Designing a nanobody against an orphan protein from Marinomonas mediterranea

The target is an orphan protein from the bacterium Marinomonas mediterranea, and the sequence used may be just one domain of it. The binding site is mostly helical, with a few loop residues.

Target sequence: MQHHNSYKVLLLLSMYFFGECALADESAVQSKLFMSDAIVRFEQAKQGLSNRAEYCFEQEEQNTVSLNDEWFLAQAENTQQTILFALSIKAMDRCMSDARSAFTLAVFNVAVESGDTEKLEAWYELRRIESFAVPTNLAKKETVELLSSLDQKALLRLSKHPELSKPFRIQNFP

Starting nanobody: DVQLQESGGGLVQAGGSLRLSCAASGSFSGFRRVGWWRQAPGKEREFVARIFYSFLERLADSVKGRFTISIDSAENTLALQMNRLKPEDTAVYYCFAKGFRSYWGQGTQVTVSS

Predicted complex (target, then binder):
């Protein structure tokens, strides 16, 4: 009466144990050959994102900016630092954008093609959490409020400034 | 004013294992780049491992397959698991974190005897 279920369990265990033992050296090669295309593309996209992050951070370290815009210089010193921090995050996001999009697609395709949603759920959670924000909740809220109170046309103009379009570091910040 | 404190260093026989930990006064998830560097006597500080954005891990070629880097969000620590240690791994190991500013720990000594 439960022979059908026992047969399925025995078959699965047999495939697991005999496949592994009988294919020890071939199993390493066969695992690579039978790795799903979605997992291969995921690993490639993850490596691409990691390589791009290395490049973008190298650009940030090499590109020190001292902005001499009249509107910017008229702001209080704390406001100037907040503006440059926000612009620096936008520049980093721009540098990472294509690789991040490719990785996002690869993560989505793992979930769709394999039914394993673990990677997608982890990626969604990371994208929800702002890992580039100032490290305190109070500073983050005050930052958003401060930036919202400023001339948005001026901020947009600065965000398109050639020196601020690539990852950069702030000259007066250690 | 983030402060980093390493722990877990010590003396170990070749082939042994150690686990280094780095505690921070701020959340590691808030840093865009965290990692471990080391400095052997008479040599320049060298890269060991890092994580970008909490999940993009990279290890130096000399430690790939032997070391693992991770963030423990529950304990808010950055860890370096070091297996199959070699005398060449003997160094002071430094924790590093970069967000808006760069922060370094004081270092922890790892000594691998033959």

Residues are numbered sequentially along each chain, not by an antibody scheme. Substitutions are always in the nanobody, mostly in its binding loops, CDR1 to CDR3. Every structure and outcome here is computed, and none comes from an experiment. Each step modifies the running best and is compared with it.

1. In CDR1, Phe31 has no steady contact, Arg32 touches target Phe57 and Glu60, and Arg33 pairs with target Glu61. What follows from Phe31 to His, Arg32 to His and Arg33 to Leu? Prediction: The variant ranks worse, so the starting design stays. His32 still meets target Phe57, but both salt bridges vanish, a likely cost.

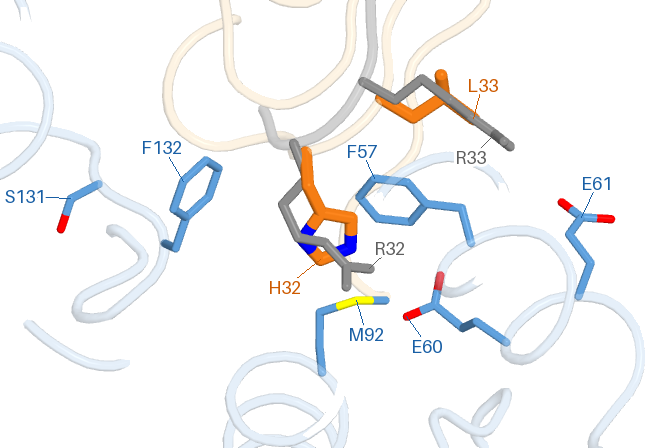
Arg32 to His and Arg33 to Leu near target Phe57, Glu60 and Glu61, with old side chains gray, new ones orange and target residues blue. These views use one predicted model apiece and draw its polar contacts as dashes; the text counts only contacts that most of the models share.

2. Tyr53 in CDR2 packs against target Phe57, Met96 and Phe132. In CDR3, Gly99 has no steady partner and Arg101 touches target Phe173. How do Tyr53 to Phe, Gly99 to Arg and Arg101 to Leu fare? Prediction: Predicted binding is improved, and all three carry forward. Phe53 keeps the same neighbors, Arg99 reaches target Phe85, and Leu101 only grazes the target. The added packing may help, though no single substitution can be credited.

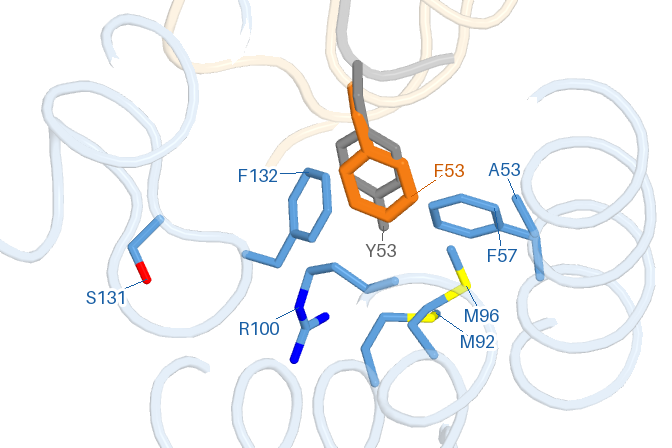
Tyr53 to Phe among target Phe57, Met96 and Phe132.

3. Arg32 now hydrogen-bonds to the backbone of target Phe132, Arg58 in CDR2 pairs with target Glu54, and Phe100 in CDR3 rests on target Phe85 and Ile170. What about Arg32 to Lys, Arg58 to Tyr and Phe100 to Leu? Prediction: The set is disfavored by the calculation and dropped. The pose shifts, Lys32 loses contact and Leu100 moves to target Phe173. Tyr58 touches target Asn51 and Glu54, but the lost salt bridge may matter.

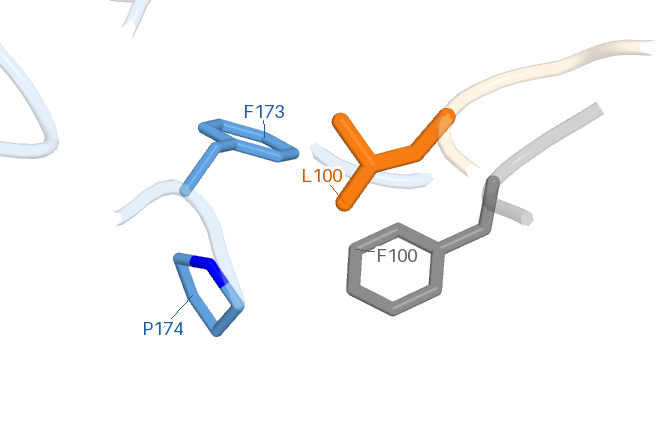
Phe100 to Leu near target Phe173 and Pro174, with the old binder laid onto the new pose.

4. Phe53 contacts target Phe57, Met96 and Phe132, Leu56 in CDR2 lies on target Lys46, Leu49 and Ser50, and Arg99 touches target Phe85. What comes of Phe53 to Val, Leu56 to Gln and Arg99 to Tyr? Prediction: Predicted affinity falls sharply, and the running best stands. No reliable pose emerges, so lost hydrophobic packing in CDR2 is only a guess.

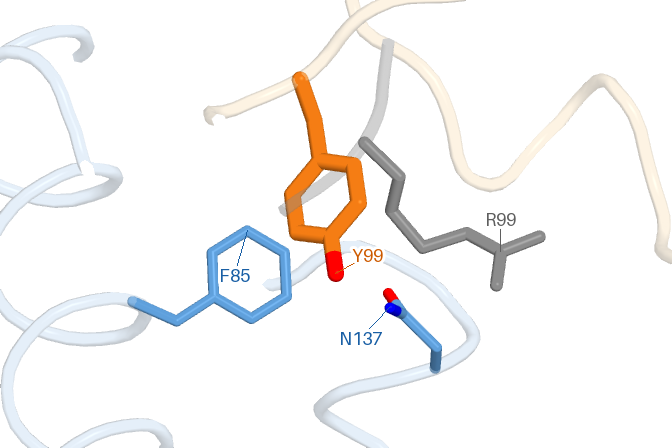
Arg99 to Tyr near target Phe85 and Asn137, with the variant laid onto the earlier pose.

5. Arg32 bonds to the target backbone, Arg50 in CDR2 pairs with target Glu54, and Phe100 touches target Phe85 and Ile170. How do Arg32 to Ile, Arg50 to His and Phe100 to Val compare? Prediction: They rank far worse and are discarded. In a shifted pose, Ile32 meets target Phe57 and Val100 meets target Phe85 and Ile89. His50 offers only a hydrogen bond in place of the salt bridge, and Phe53 leaves target Phe57; both may contribute.

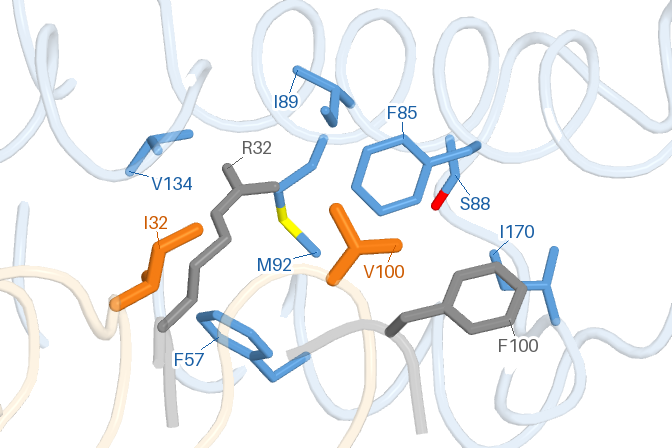
Arg32 to Ile and Phe100 to Val near target Phe57, Phe85 and Ile89.

6. Ser29 in CDR1 grazes target Glu130, Arg33 contacts target Phe57, Glu60 and Glu61, and Phe52 in CDR2 covers target Ala53, Glu54 and Phe57. What happens with Ser29 to Leu, Arg33 to Gln and Phe52 to Met? Prediction: The trio is predicted to strengthen binding and joins the running best. The pose shifts, Leu29 reaches target Ile129, Met52 adds target Ser50, and Arg58 gains hydrogen bonds to target Ser50 and Asn51. Gln33 keeps only target Phe57, so these gains apparently outweigh the lost salt bridges.

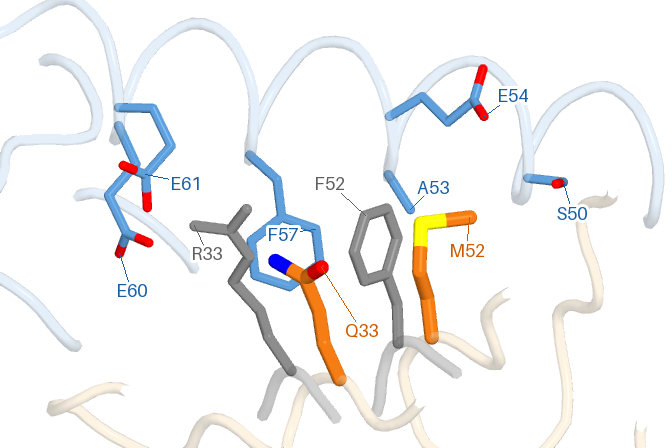
Phe52 to Met and Arg33 to Gln near target Ser50, Glu54, Phe57 and Glu61.

7. Leu56 sits against target Leu49 and Ser50. What does Leu56 to Phe do on its own? Prediction: It is strongly disfavored by the calculation, and leucine stays. Phe56 adds target Lys46, but neighboring Phe55 loses target Leu49 and Trp123, and Lys98 loses its salt bridge to target Glu61. The bulkier ring probably disturbs how the loop seats.

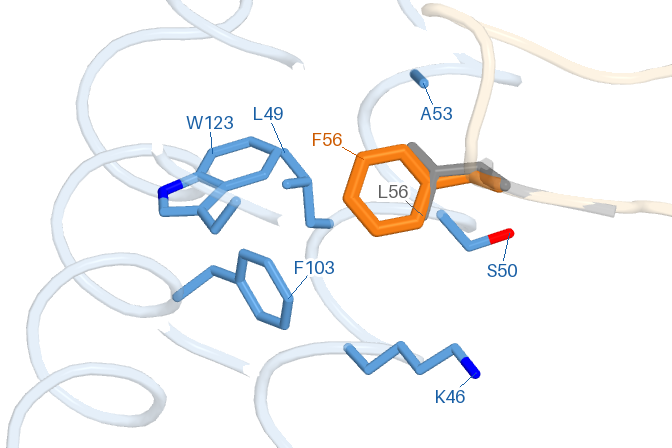
Leu56 to Phe beside target Lys46, Leu49 and Ser50.

8. Gly30 in CDR1 brushes target Ala133, and Arg32 contacts target Phe57, Val134 and Glu60. Phe55 in CDR2 nestles among target Lys46, Leu49, Phe103, Trp123 and Leu126. What about Gly30 to Asn, Arg32 to Asn and Phe55 to Tyr? Prediction: Predicted binding is essentially unchanged, and the running best is kept. Asn32 retains only target Phe57, and Tyr55 loses target Leu49 and Trp123. The contacts do not explain why this costs so little.

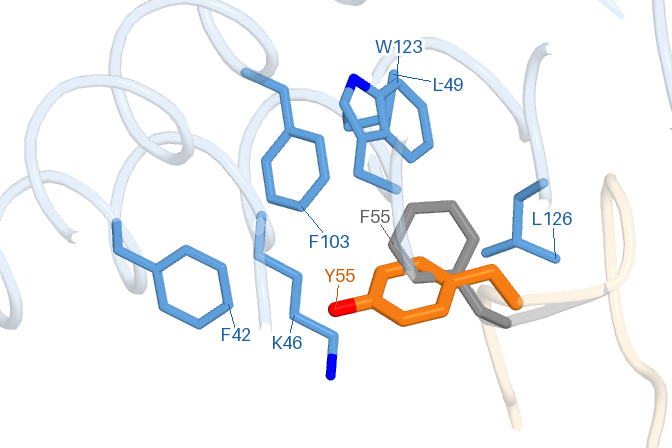
Phe55 to Tyr among target Lys46, Leu49, Phe103, Trp123 and Leu126.

9. Phe53 touches target Ala53, Phe57, Met92, Met96 and Glu130, Phe55 occupies its largely hydrophobic pocket, and Arg58 bonds to target Ser50, Asn51 and Glu54. How do Phe53 to Tyr, Phe55 to Leu and Arg58 to Lys fare? Prediction: The variant ranks about the same and is not adopted. Although the pose shifts, Tyr53 holds target Phe57 and Met96, Leu55 keeps most pocket contacts, and Lys58 preserves the salt bridge. Similar chemistry seems to suffice here.

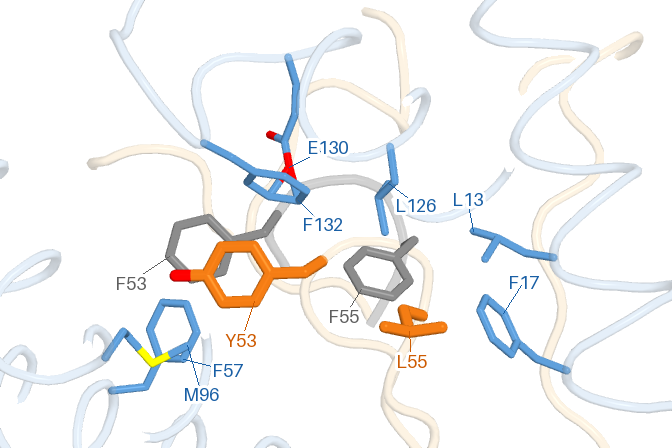
Phe53 to Tyr and Phe55 to Leu near target Phe57, Met96, Leu126 and Phe132.

10. Gly30 brushes target Ala133, Arg32 pairs with target Glu60, and Phe53 lies against target Phe57, Met92 and Met96. What follows from Gly30 to Leu, Arg32 to Glu and Phe53 to Trp? Prediction: Predicted binding is greatly reduced, and the set is dropped. The model cannot place the nanobody with confidence. Charge repulsion at position 32 and crowding at 53 are plausible causes.

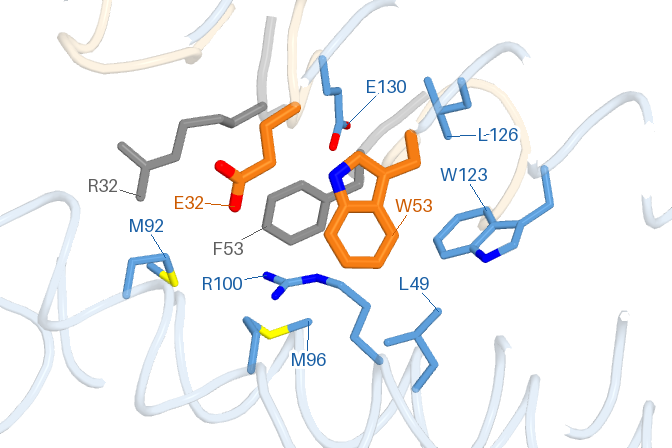
Phe53 to Trp and Arg32 to Glu near target Met92, Met96 and Trp123.

11. Leu29 touches target Ile129, Leu56 target Leu49 and Ser50, and Leu101 target Pro174. What comes of Leu29 to Met, Leu56 to Glu and Leu101 to Pro? Prediction: This ranks far worse, so the leucines remain. Without a dependable pose the cause is uncertain, though glutamate may sit poorly against target Leu49 and proline may distort CDR3.

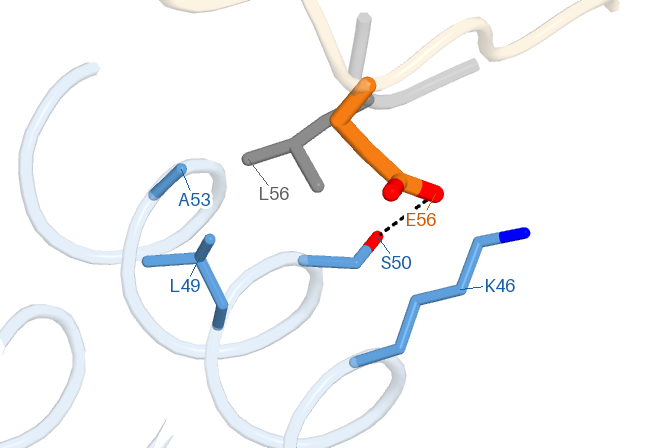
Leu56 to Glu beside target Lys46, Leu49 and Ser50.

12. Arg50 forms a salt bridge with target Glu54. What is the effect of Arg50 to Tyr alone? Prediction: It is predicted to weaken binding, and arginine stays. Tyr50 hydrogen-bonds to the same glutamate, but the pose shifts and Arg58 loses its bonds to target Ser50 and Asn51. A neutral donor seems a poor replacement for the positive charge.

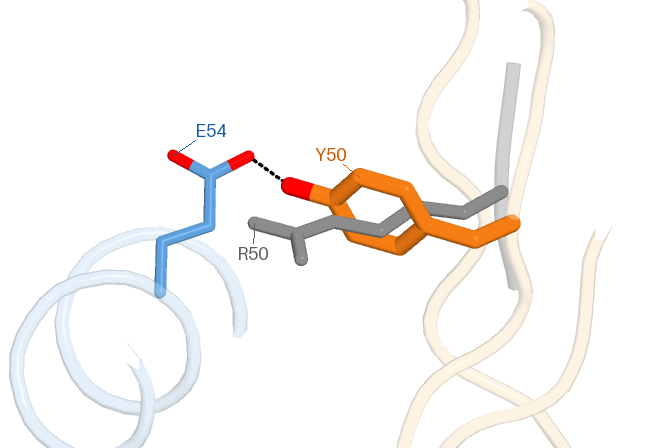
Arg50 to Tyr facing target Glu54.

13. Phe55 packs beside target Phe103 and Trp123, Arg58 bonds to target Ser50, Asn51 and Glu54, and Lys98 in CDR3 pairs with target Glu60 and Glu61. What about Phe55 to Lys, Arg58 to Gly and Lys98 to Arg? Prediction: Predicted affinity falls steeply, and none is kept. In a shifted pose, Lys55 touches only target Leu126, Gly58 makes none of arginine's bonds, and Arg98 keeps target Glu60 but approaches the like-charged target Arg169. Any of these could hurt.

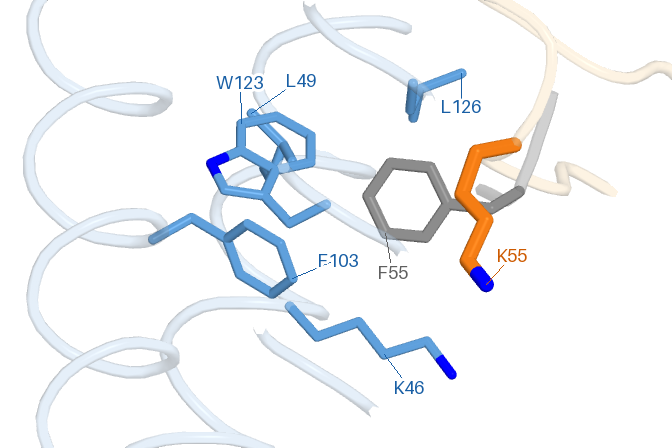
Phe55 to Lys among target Leu49, Phe103, Trp123 and Leu126.

14. In the running best, Phe100 only skims target Asn137. How does Phe100 to Ile fare? Prediction: It is favored by the calculation and carries forward. Ile100 packs against target Phe85, Ile89 and Ile170, Leu101 also reaches target Phe85, and Arg32 trades target Glu60 for Asp93. Isoleucine's shape probably suits this hydrophobic patch in the current pose.

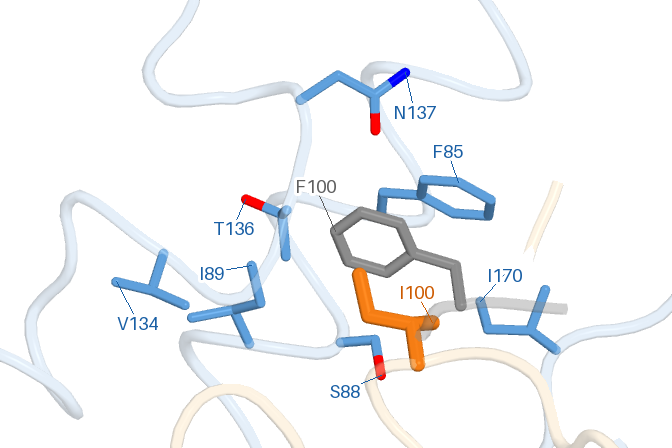
Phe100 to Ile near target Phe85, Ile89, Asn137 and Ile170.

15. Leu29 now touches target Leu10, Phe55's pocket includes target Phe17 and Leu49, and Arg58 bonds to target Ser50, Asn51 and Glu54. What happens with Leu29 to Gly, Phe55 to Met and Arg58 to Lys? Prediction: Predicted binding is reduced, and the running best holds. Gly29 loses target Leu10, Met55 misses target Phe17 and Leu49, and Lys58 keeps only target Glu54. These losses may add up.

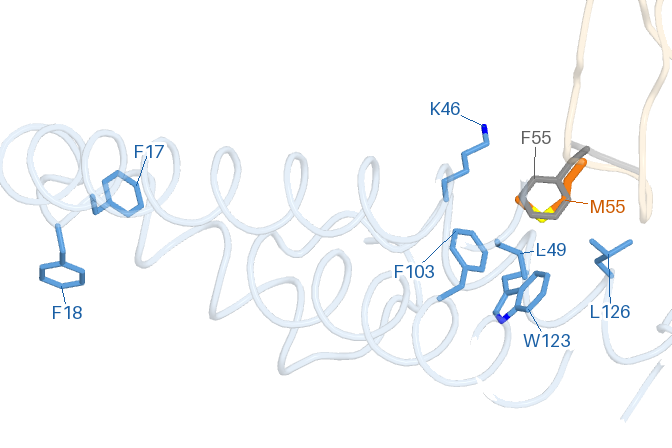
Phe55 to Met among target Phe17, Leu49, Phe103 and Trp123.

16. Leu56 still rests on target Leu49 and Ser50. What does Leu56 to Ile do? Prediction: The isomer ranks worse and is not kept. Ile56 has the same partners, but Phe55 loses target Lys46. Branching nearer the backbone may nudge the loop.

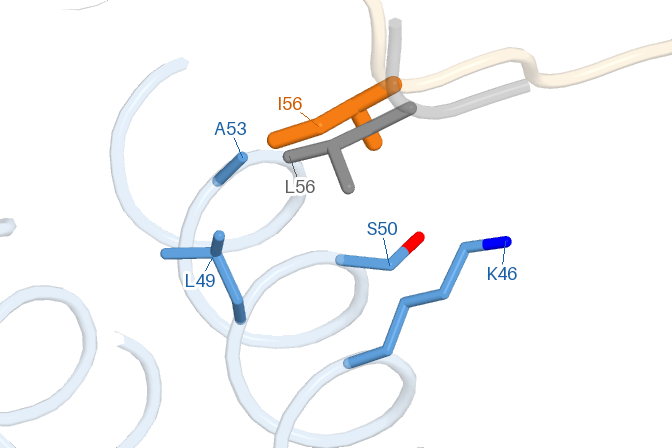
Leu56 to Ile beside target Lys46, Leu49 and Ser50.

17. Ser54 in CDR2 grazes target Leu13 and Leu126, Leu56 contacts target Leu49 and Ser50, and Leu101 contacts target Phe85 and Ile170. How do Ser54 to Leu, Leu56 to Arg and Leu101 to Gly compare? Prediction: They are predicted to weaken binding greatly and are dropped. No trustworthy pose is found, but giving up both leucines' packing is a plausible cause.

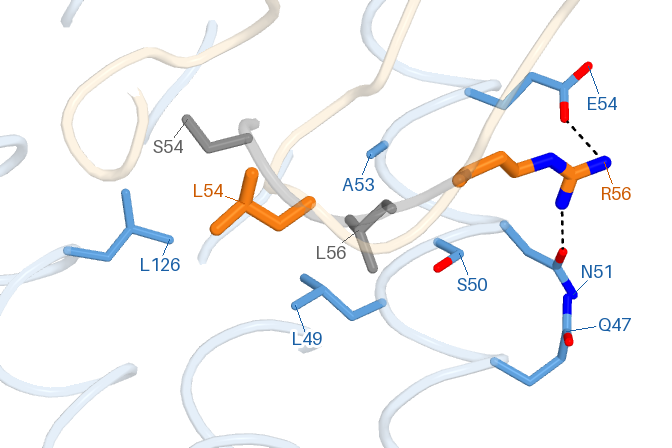
Leu56 to Arg and Ser54 to Leu near target Leu49, Ser50 and Leu126.

The overall best is the design from step 14, which also carries the substitutions of steps 2 and 6. It ranks far better than the start, with a confidently predicted interface.

Final nanobody: DVQLQESGGGLVQAGGSLRLSCAASGSFLGFRQVGWWRQAPGKEREFVARIMFSFLERLADSVKGRFTISIDSAENTLALQMNRLKPEDTAVYYCFAKRILSYWGQGTQVTVSS

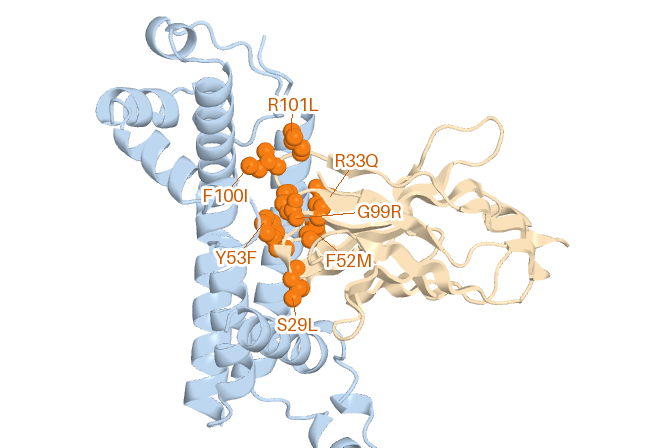
The final complex, with the target pale blue, the nanobody pale orange and side chains that differ from the start as orange spheres.

What does this target want from a binder? The predictions favor a hydrophobic CDR2: Met52 over target Ala53 and Phe57, Phe53 against target Met92 and Met96, and Phe55 beside target Phe103 and Trp123. Tyrosine at 53, and tyrosine or leucine at 55, appear tolerable in combination with other substitutions. Position 56 favors leucine specifically, since even isoleucine ranks worse. In CDR3, Ile100 and Leu101 cover the patch around target Phe85 and Ile170, while in CDR1 Leu29 reaches target Leu10.

The predictions also favor positive charges facing the target's acids: Arg50 and Arg58 at target Glu54, Lys98 at target Glu60, and, less clearly, Arg32 at target Asp93. They argue against extra bulk at 56 and a neutral residue at 50. Polar or charged residues at 56, lysine at 55 and glutamate at 32 also look best avoided, although each appears only alongside other substitutions.